The target is a 4'-phosphopantetheinyl transferase from Marinobacterium lutimaris: MLSRLNNAEVRVWLTRTNARPINELLALLEPTLSDSERARLGKILSPRRRKEYLMARALMRHALGSEHQEVWETLRFYETGARPEISSARKDIEFSLSHSRQLLCMAIGGSPVGIDCEWRGRKFRPELNEYLNSADDRAVLARLGQLAEDEHPVFSWCLREAWYKASAQHQKTAAAAIPLRRILDSGWQFQIFRISNHFGVIAAQQKFKVEALYCSPFRYELSLNTLEHDRIDHDKIVEATRP

Our starting design is a 76-residue minibinder: MARRHKVGGYVIYAVRSDGEEVPMEVEEIGKNRIKITVANVTIYMYADDLIELLSEEDGEIQFFNGIDLVSIEIEE

Co-folded model of the target and the binder:
Amino acid sequence: MLSRLNNAEVRVWLTRTNARPINELLALLEPTLSDSERARLGKILSPRRRKEYLMARALMRHALGSEHQEVWETLRFYETGARPEISSARKDIEFSLSHSRQLLCMAIGGSPVGIDCEWRGRKFRPELNEYLNSADDRAVLARLGQLAEDEHPVFSWCLREAWYKASAQHQKTAAAAIPLRRILDSGWQFQIFRISNHFGVIAAQQKFKVEALYCSPFRYELSLNTLEHDRIDHDKIVEATRP
Amino acid sequence: MARRHKVGGYVIYAVRSDGEEVPMEVEEIGKNRIKITVANVTIYMYADDLIELLSEEDGEIQFFNGIDLVSIEIEE
Repeated sequence: MLSRLNNAEVRVWLTRTNARPINELLALLEPTLSDSERARLGKILSPRRRKEYLMARALMRHALGSEHQEVWETLRFYETGARPEISSARKDIEFSLSHSRQLLCMAIGGSPVGIDCEWRGRKFRPELNEYLNSADDRAVLARLGQLAEDEHPVFSWCLREAWYKASAQHQKTAAAAIPLRRILDSGWQFQIFRISNHFGVIAAQQKFKVEALYCSPFRYELSLNTLEHDRIDHDKIVEATRP
Repeated sequence: MARRHKVGGYVIYAVRSDGEEVPMEVEEIGKNRIKITVANVTIYMYADDLIELLSEEDGEIQFFNGIDLVSIEIEE
């Protein structure tokens, strides 16, 4: 079993939204859905978006149940705003959820945390693109490693979104984008990753280490509860056929 | 600490943006399950998923370690 998170650690749970068939997700999750979750699901007309919603709720239950060794079926989520709330579960958990295309990620920490992932091919409206790719911001972005120039607007957006989520900003500045340098100098800490043609940014209040778990929720899964038990006997392990 | 690891017939390693390979731990923690540790990042995943991700046309796993961008790379 992994150690309990502290303020210097962030766990990132990753999956693909197509990791499981929708009928399996619905059968698995249906007994645990709250009335507000059922209402939200009922308003989603697109089968693809319904699957994305259900995968997100599966990931949240898997990750949060694993983090606190709780029975995941007892977790309740309520649609009270832009993000679901866990009003009957633990209030000492800080989390942030993001998805883009088929990538779904969830950051969990002991202090305020934000995560955003964005497909590298994402296009922005011309007005927003000018904010995201200003001359000042390009100079900053050029120093952050090997970003291609055409990747700057997407990365800038991803960084800003992670920061907004973590810092509990009430709203984005409507008149102009905050200079990226000011965000980086804000005292907030950031970790940057790329996976499967997506950028990802994690924001937290202190320098932090990242533990990432890439999984299919509740199938073949890496869970915190099973990691230590499975390390012991390589010679006796027979690979199970995937169902 | 080794810099290169065999996984499923492939070799995986980690490099900085200047091309210098960096130490990486890869531990088999169960059937088809691996733990990768590079600097301040730990990744748990199935070995098959790792190979699939890194073998895709634009496949990549990269992270910023506070100083430089680090990439996990694959070759046959």

The site centres on two target strands, one around I192 and R194, the other running from K209 to Y214. Binder strand 6 pairs with the first and strand 5 with the second, through backbone hydrogen bonds, while binder helix 1 rests against the target's I195 and Y214. Every structure and effect on binding here is a computational judgement, with nothing measured. Edits always refer to binder residues.

We begin with I67→N, and in its presence predicted binding appears enhanced. The isoleucine, in a binder loop, has no steady partner. With asparagine the binder shifts and gains a hydrogen bond, involving the backbone, to the target's Q146. A polar residue may suit this loop better, though the shift could matter too. We carry the edit forward.

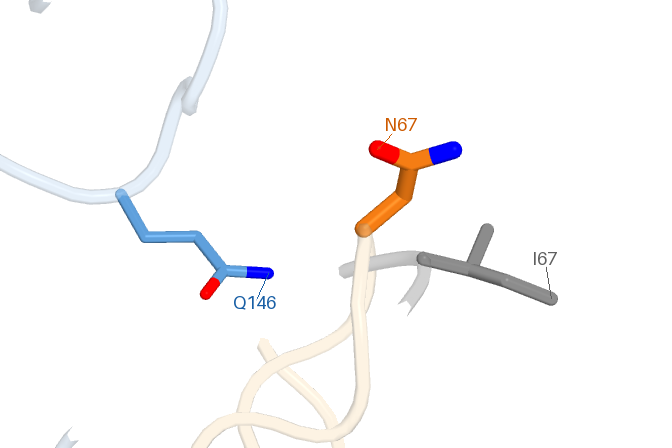
I67→N beside the target's Q146, with the old side chain gray, the new one orange and target residues blue. Here and below, any dashes link polar atoms that lie close in one sampled model; only those that persist from model to model count as bonds in the text.

With L69→Y, binding is expected to stay about level with the running best. On strand 7, leucine touches the target's Q146, whereas the larger ring reaches G145 and I192. Binder K6 also meets the target's T241, but binder Y46 and N67 lose their hydrogen bonds. Gains and losses may cancel, and we keep leucine.

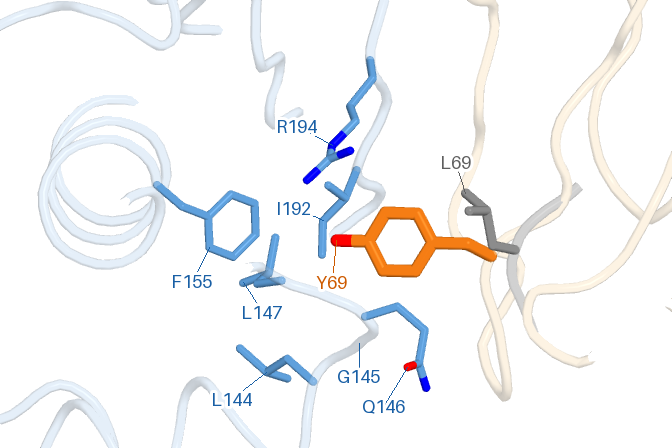
L69→Y among the target's G145, Q146 and I192.

The predicted interface for E28→V + Y44→K + E52→T + D58→W is likely far worse than that of the running best. The binder can no longer be placed reliably. Y44, on strand 5, had hydrogen-bonded to the target's E211 and lain against L213, and D58 had touched N197; the other two only grazed the target. Losing the ring is a plausible cause, but it isn't isolated.

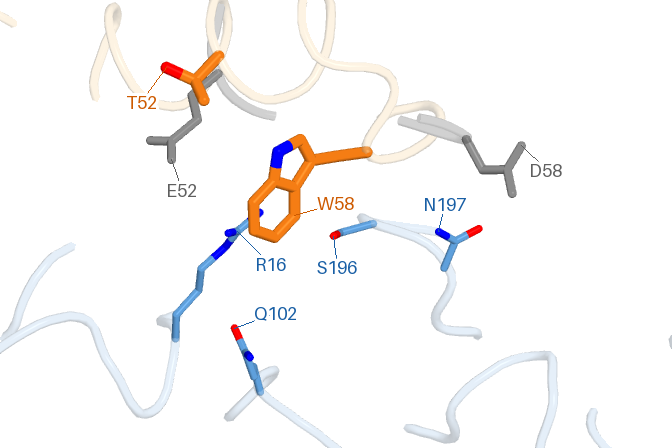
D58→W and E52→T overlaid on the earlier pose, near the target's R16 and N197.

Under V7→T + D49→N + I61→L, modelled binding appears greatly diminished, with no dependable pose. D49, in helix 1, had rested on the target's Y214, I61 had brushed R194 and I195, and V7 had no regular partner. These are mild substitutions, and the contacts don't explain so large a fall.

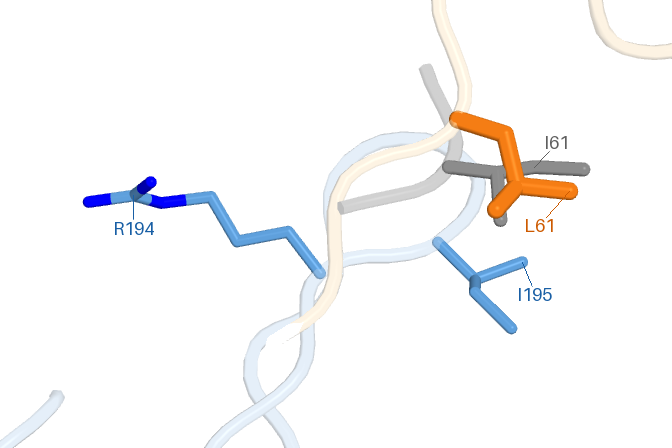
I61→L overlaid on the earlier pose, beside the target's R194 and I195.

Once we consider T42→S + Y44→W + D58→L, binding is expected to drop far below the running best, and the pose is uncertain. T42 and Y44 had paired with the target's backbone at V210, A212 and Y214. Serine favors strands less than threonine, and tryptophan lacks the hydroxyl to offer E211. Either could matter, as could the change in the loop beside N197.

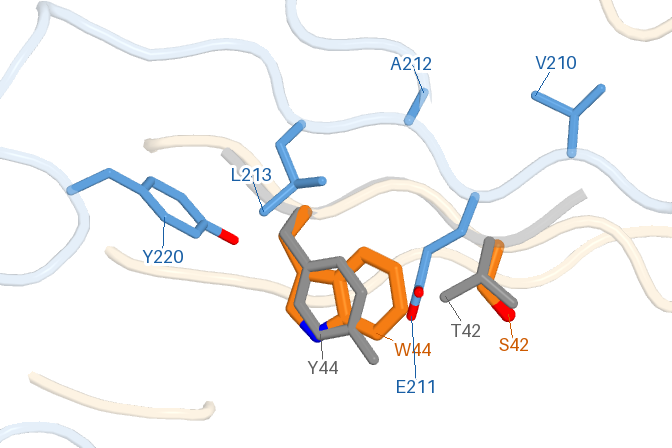
Y44→W and T42→S overlaid on the earlier pose, along the target's V210 to L213.

For K35→R + M45→I + Q62→S + L69→Y, the predicted interface is likely far better than that of the running best. Binder Y69 now spreads over the target's G145, Q146, I192 and R194. S62 keeps the backbone pairing with R194 while giving up glutamine's side-chain contacts. I45, a good strand former, still touches Y214, and position 35 remains without a steady partner. The hydrogen bonds from binder Y46 and N67 disappear.

Tyrosine alone made little difference, so perhaps the smaller serine leaves it room beside R194. We can't divide the credit, and all four edits go forward.

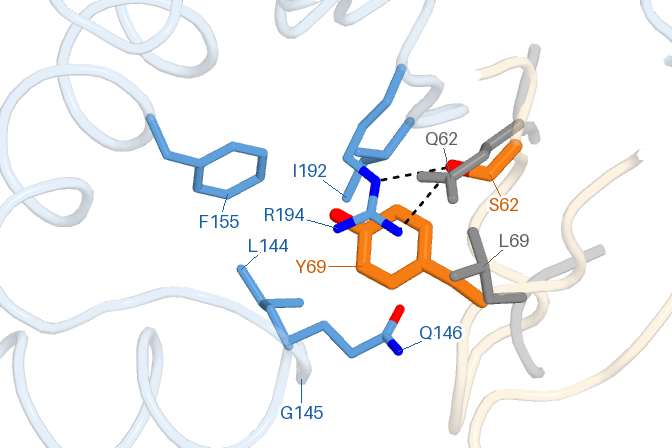
L69→Y and Q62→S near the target's G145, Q146, I192 and R194.

With H5→N + E57→P + F64→Y, predicted binding appears much weaker, and no convincing pose emerges. F64, on strand 6, had lain against the target's L144 and I192, while the other two had no steady contact. Tyrosine adds a hydroxyl, and proline restricts the loop leading into that strand, but this step can't separate their effects.

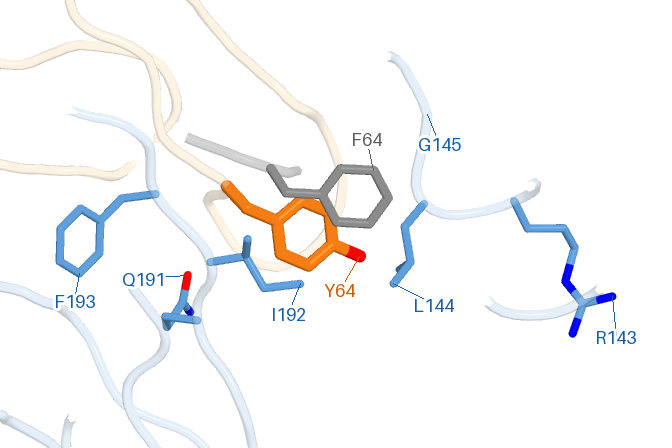
F64→Y overlaid on the earlier pose, near the target's L144 and I192.

For M1→E + N32→Y + F63→Y, we expect binding to fall well short of the running best, with the placement unresolved. Only F63 had a steady contact, against the target's F193. A hydroxyl may be unwelcome between those nonpolar rings, though the two loop edits could also contribute.

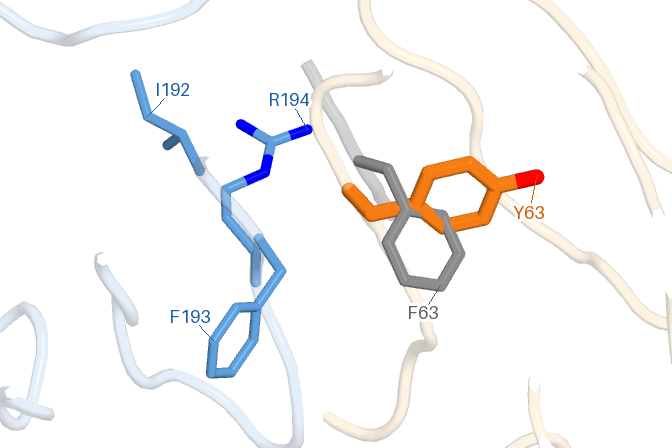
F63→Y overlaid on the earlier pose, beside the target's F193.

The modelled interface for M1→K + L53→E + Y69→R is likely far poorer than that of the running best, and it has no reliable geometry. L53, in helix 1, had leaned on the target's Y214, and Y69 had covered the patch around I192. Both become charged, which plausibly costs nonpolar packing and puts an arginine near the target's own R194.

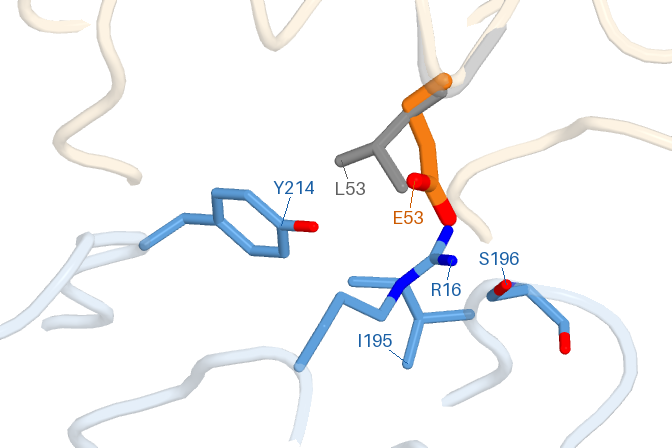
L53→E overlaid on the earlier pose, near the target's I195 and Y214.

In the presence of H5→Y + A39→E + S62→Q + Y69→L, predicted binding appears sharply reduced, and the binder finds no settled position. Restoring glutamine and leucine undoes the small residue and broad ring beside the target's R194. That fits the idea that they cooperate, but the edits at 5 and 39, neither previously a steady contact, cloud the comparison.

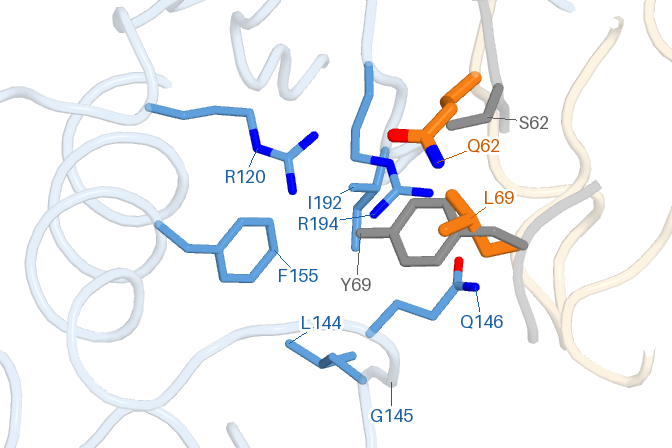
Y69→L and S62→Q overlaid on the earlier pose, near the target's Q146, I192 and R194.

Take R33→K + E56→M + E60→A, and binding is expected to decrease greatly relative to the running best. There is no trustworthy pose. Binder E56 had formed a salt bridge with the target's R16, E60 had bridged to R120 and R194, and R33 had bonded to the backbone of L227. Removing both loop acids probably leaves this arginine-rich surface poorly matched.

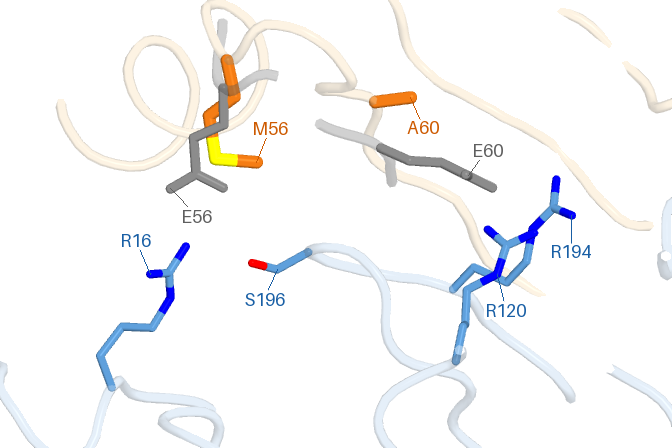
E60→A and E56→M overlaid on the earlier pose, near the target's R16, R120 and R194.

For V26→Q + Y44→H + E60→D + F64→M, the computed interface is likely much worse than that of the running best, and its arrangement is uncertain. Histidine offers less surface to the target's E211 and L213, aspartate has less reach toward the arginines, and methionine removes the ring from L144 and I192. Any of these might contribute; V26 had no steady partner.

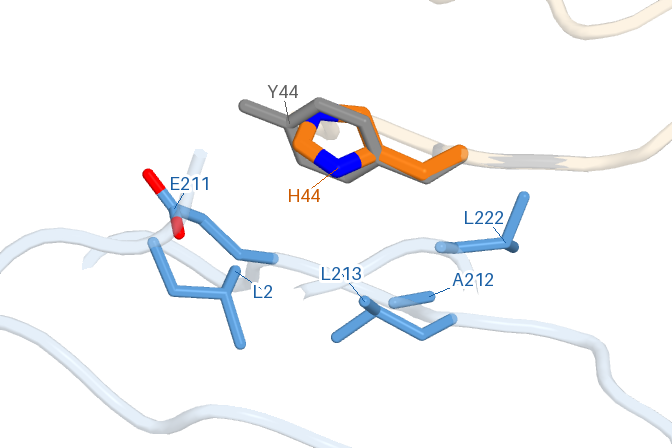
Y44→H overlaid on the earlier pose, near the target's E211 and L213.

With D18→S + R33→L + F64→Y, predicted binding appears enhanced. Binder Y64 keeps its hold on the target's L144 and I192, adds Q146, and hydrogen-bonds to the backbone of L144. L33 trades arginine's contacts at L227 for nonpolar packing on L222, and position 18 still has no steady contact. Binder N65 meets the target's Q191, while E60 loses its salt bridge to R194.

We saw F64→Y in a losing combination earlier, so its companions evidently matter. The new hydrogen bond is an appealing explanation, though not an isolated one. All three edits stay.

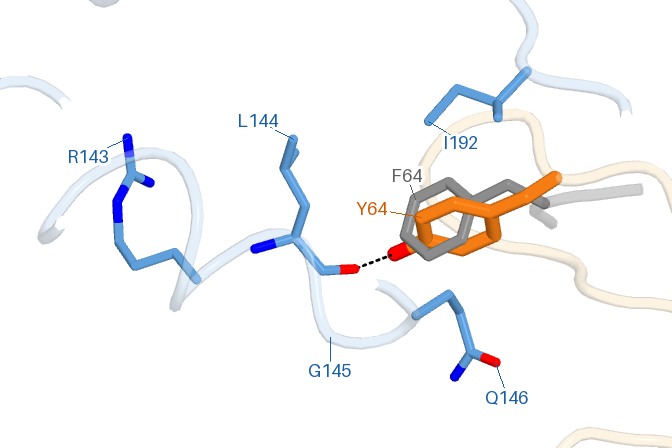
F64→Y beside the target's L144, Q146 and I192.

Once L53→F is considered, binding is expected to sink far below the running best. Leucine sits against the target's I195, S196 and Y214. Phenylalanine keeps these and adds R16, but the binder shifts, and although its E60 gains a salt bridge to R120, its Y44 loses hold of E211. The ring seems too bulky here, so more contacts need not mean a better fit.

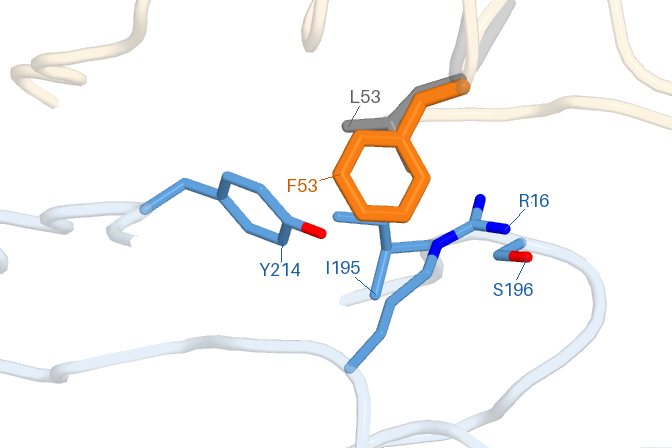
L53→F among the target's R16, I195, S196 and Y214.

The predicted interface for D58→L is likely far worse than that of the running best, with no credible pose left. In the running best, this loop aspartate forms a salt bridge with the target's R120. Leucine is similar in size but uncharged, so the lone edit suggests that the acid matters, for that pairing or for the loop's shape.

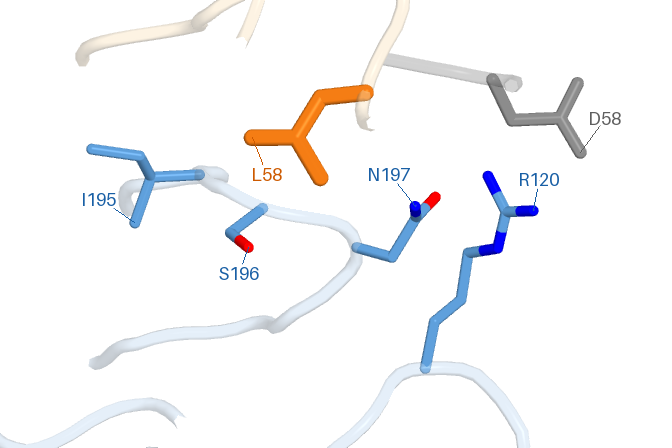
D58→L overlaid on the earlier pose, near the target's R120 and N197.

Under E28→D + Y46→W + E60→M + S62→A, modelled binding appears greatly diminished. The binder shifts, and its ring at 46 moves from the target's E221 to Y220. M60 still touches R194, A62 still pairs with its backbone, and D28 has no steady partner. Binder V41 and I43 even gain contacts with the target's V210 and A212. The larger ring or lost charge may be responsible, but the contacts don't settle it.

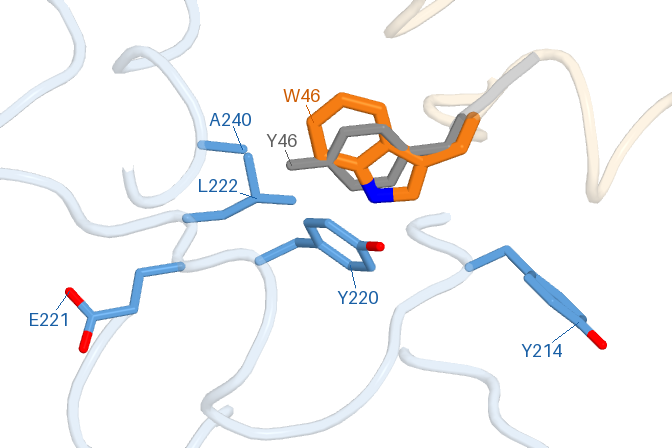
Y46→W near the target's Y220 and E221.

With I45→M + L53→I + Y69→L, binding is expected to decline steeply from the running best, and placement becomes unreliable. Binder positions 45 and 53 had both touched the target's Y214, and Y69 had touched Q146. Two edits restore starting residues, while isoleucine branches closer to the backbone and suits a helix less well. Shape may matter as much as nonpolar character.

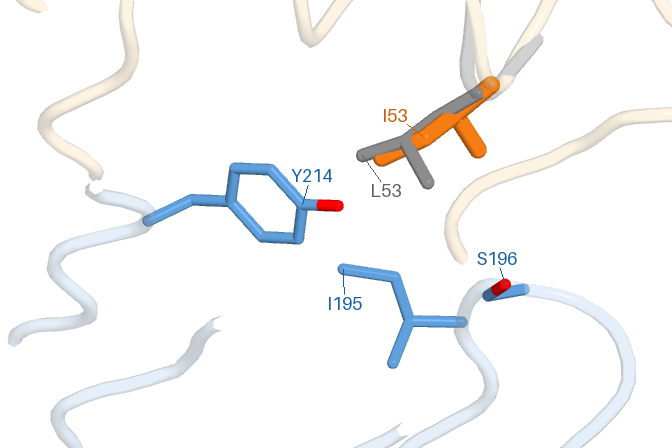
L53→I overlaid on the earlier pose, near the target's I195, S196 and Y214.

For T42→S + D49→Y + E56→Q + D58→N, the computed interface is likely far weaker than that of the running best, without a well-defined pose. Three binder acids go, including D58 opposite the target's R120 and E56 beside S196. Tyrosine may also crowd Y214, and serine trims the side chain lying on E211. The result agrees with a need for charge at 58, without isolating it.

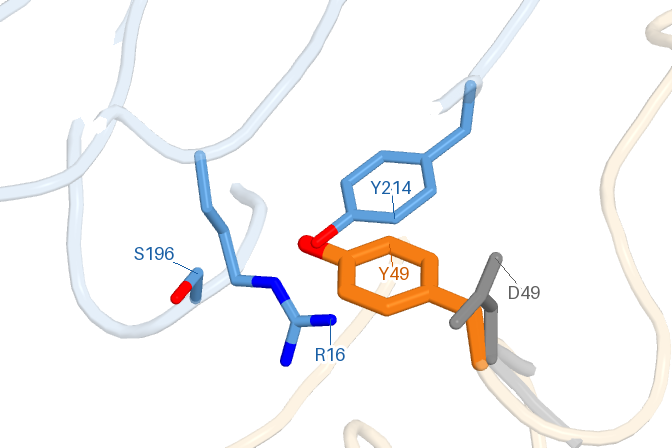
D49→Y overlaid on the earlier pose, near the target's R16, S196 and Y214.

Our overall best carries D18→S + R33→L + K35→R + M45→I + Q62→S + F64→Y + I67→N + L69→Y. It is predicted to bind far better than the start, with a confidently modelled interface.

Its sequence is: MARRHKVGGYVIYAVRSSGEEVPMEVEEIGKNLIRITVANVTIYIYADDLIELLSEEDGEISFYNGNDYVSIEIEE

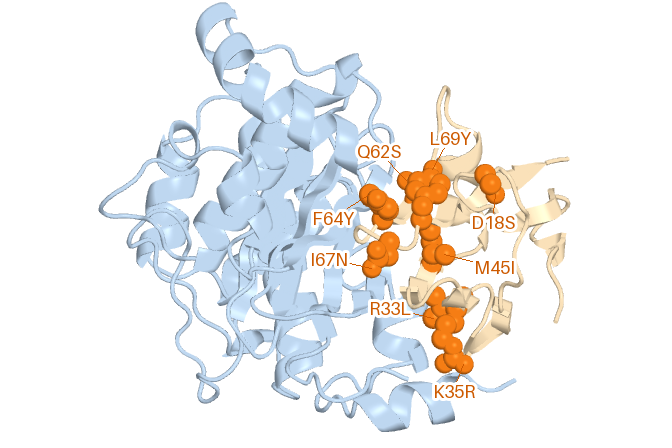
The final complex, with the target pale blue, the binder pale orange and side chains that differ from the start as orange spheres.

So what does this target want? The predictions favor a binder that pairs with both target strands, through binder positions 42 and 44 on one side and 62 and 64 on the other. Along those binder strands they favor tyrosine at 44 against the target's E211 and L213, isoleucine at 45 on Y214, phenylalanine at 63 on F193, and tyrosine at 64 by L144 and I192. Small serine at 62 fares well together with tyrosine at 69, as does leucine at 33 beside the target's L222. These preferences come from grouped edits, so hold them loosely.

The clearest evidence comes from single edits, which favor asparagine over isoleucine at 67, leucine at 53 against the target's I195 and Y214, and aspartate at 58 facing R120, part of an acidic binder stretch that meets the target's arginines. The predictions warn against a bulky ring at 53, a nonpolar residue at 58 and, more tentatively, stripping the neighbouring acids or replacing the tyrosine at 44.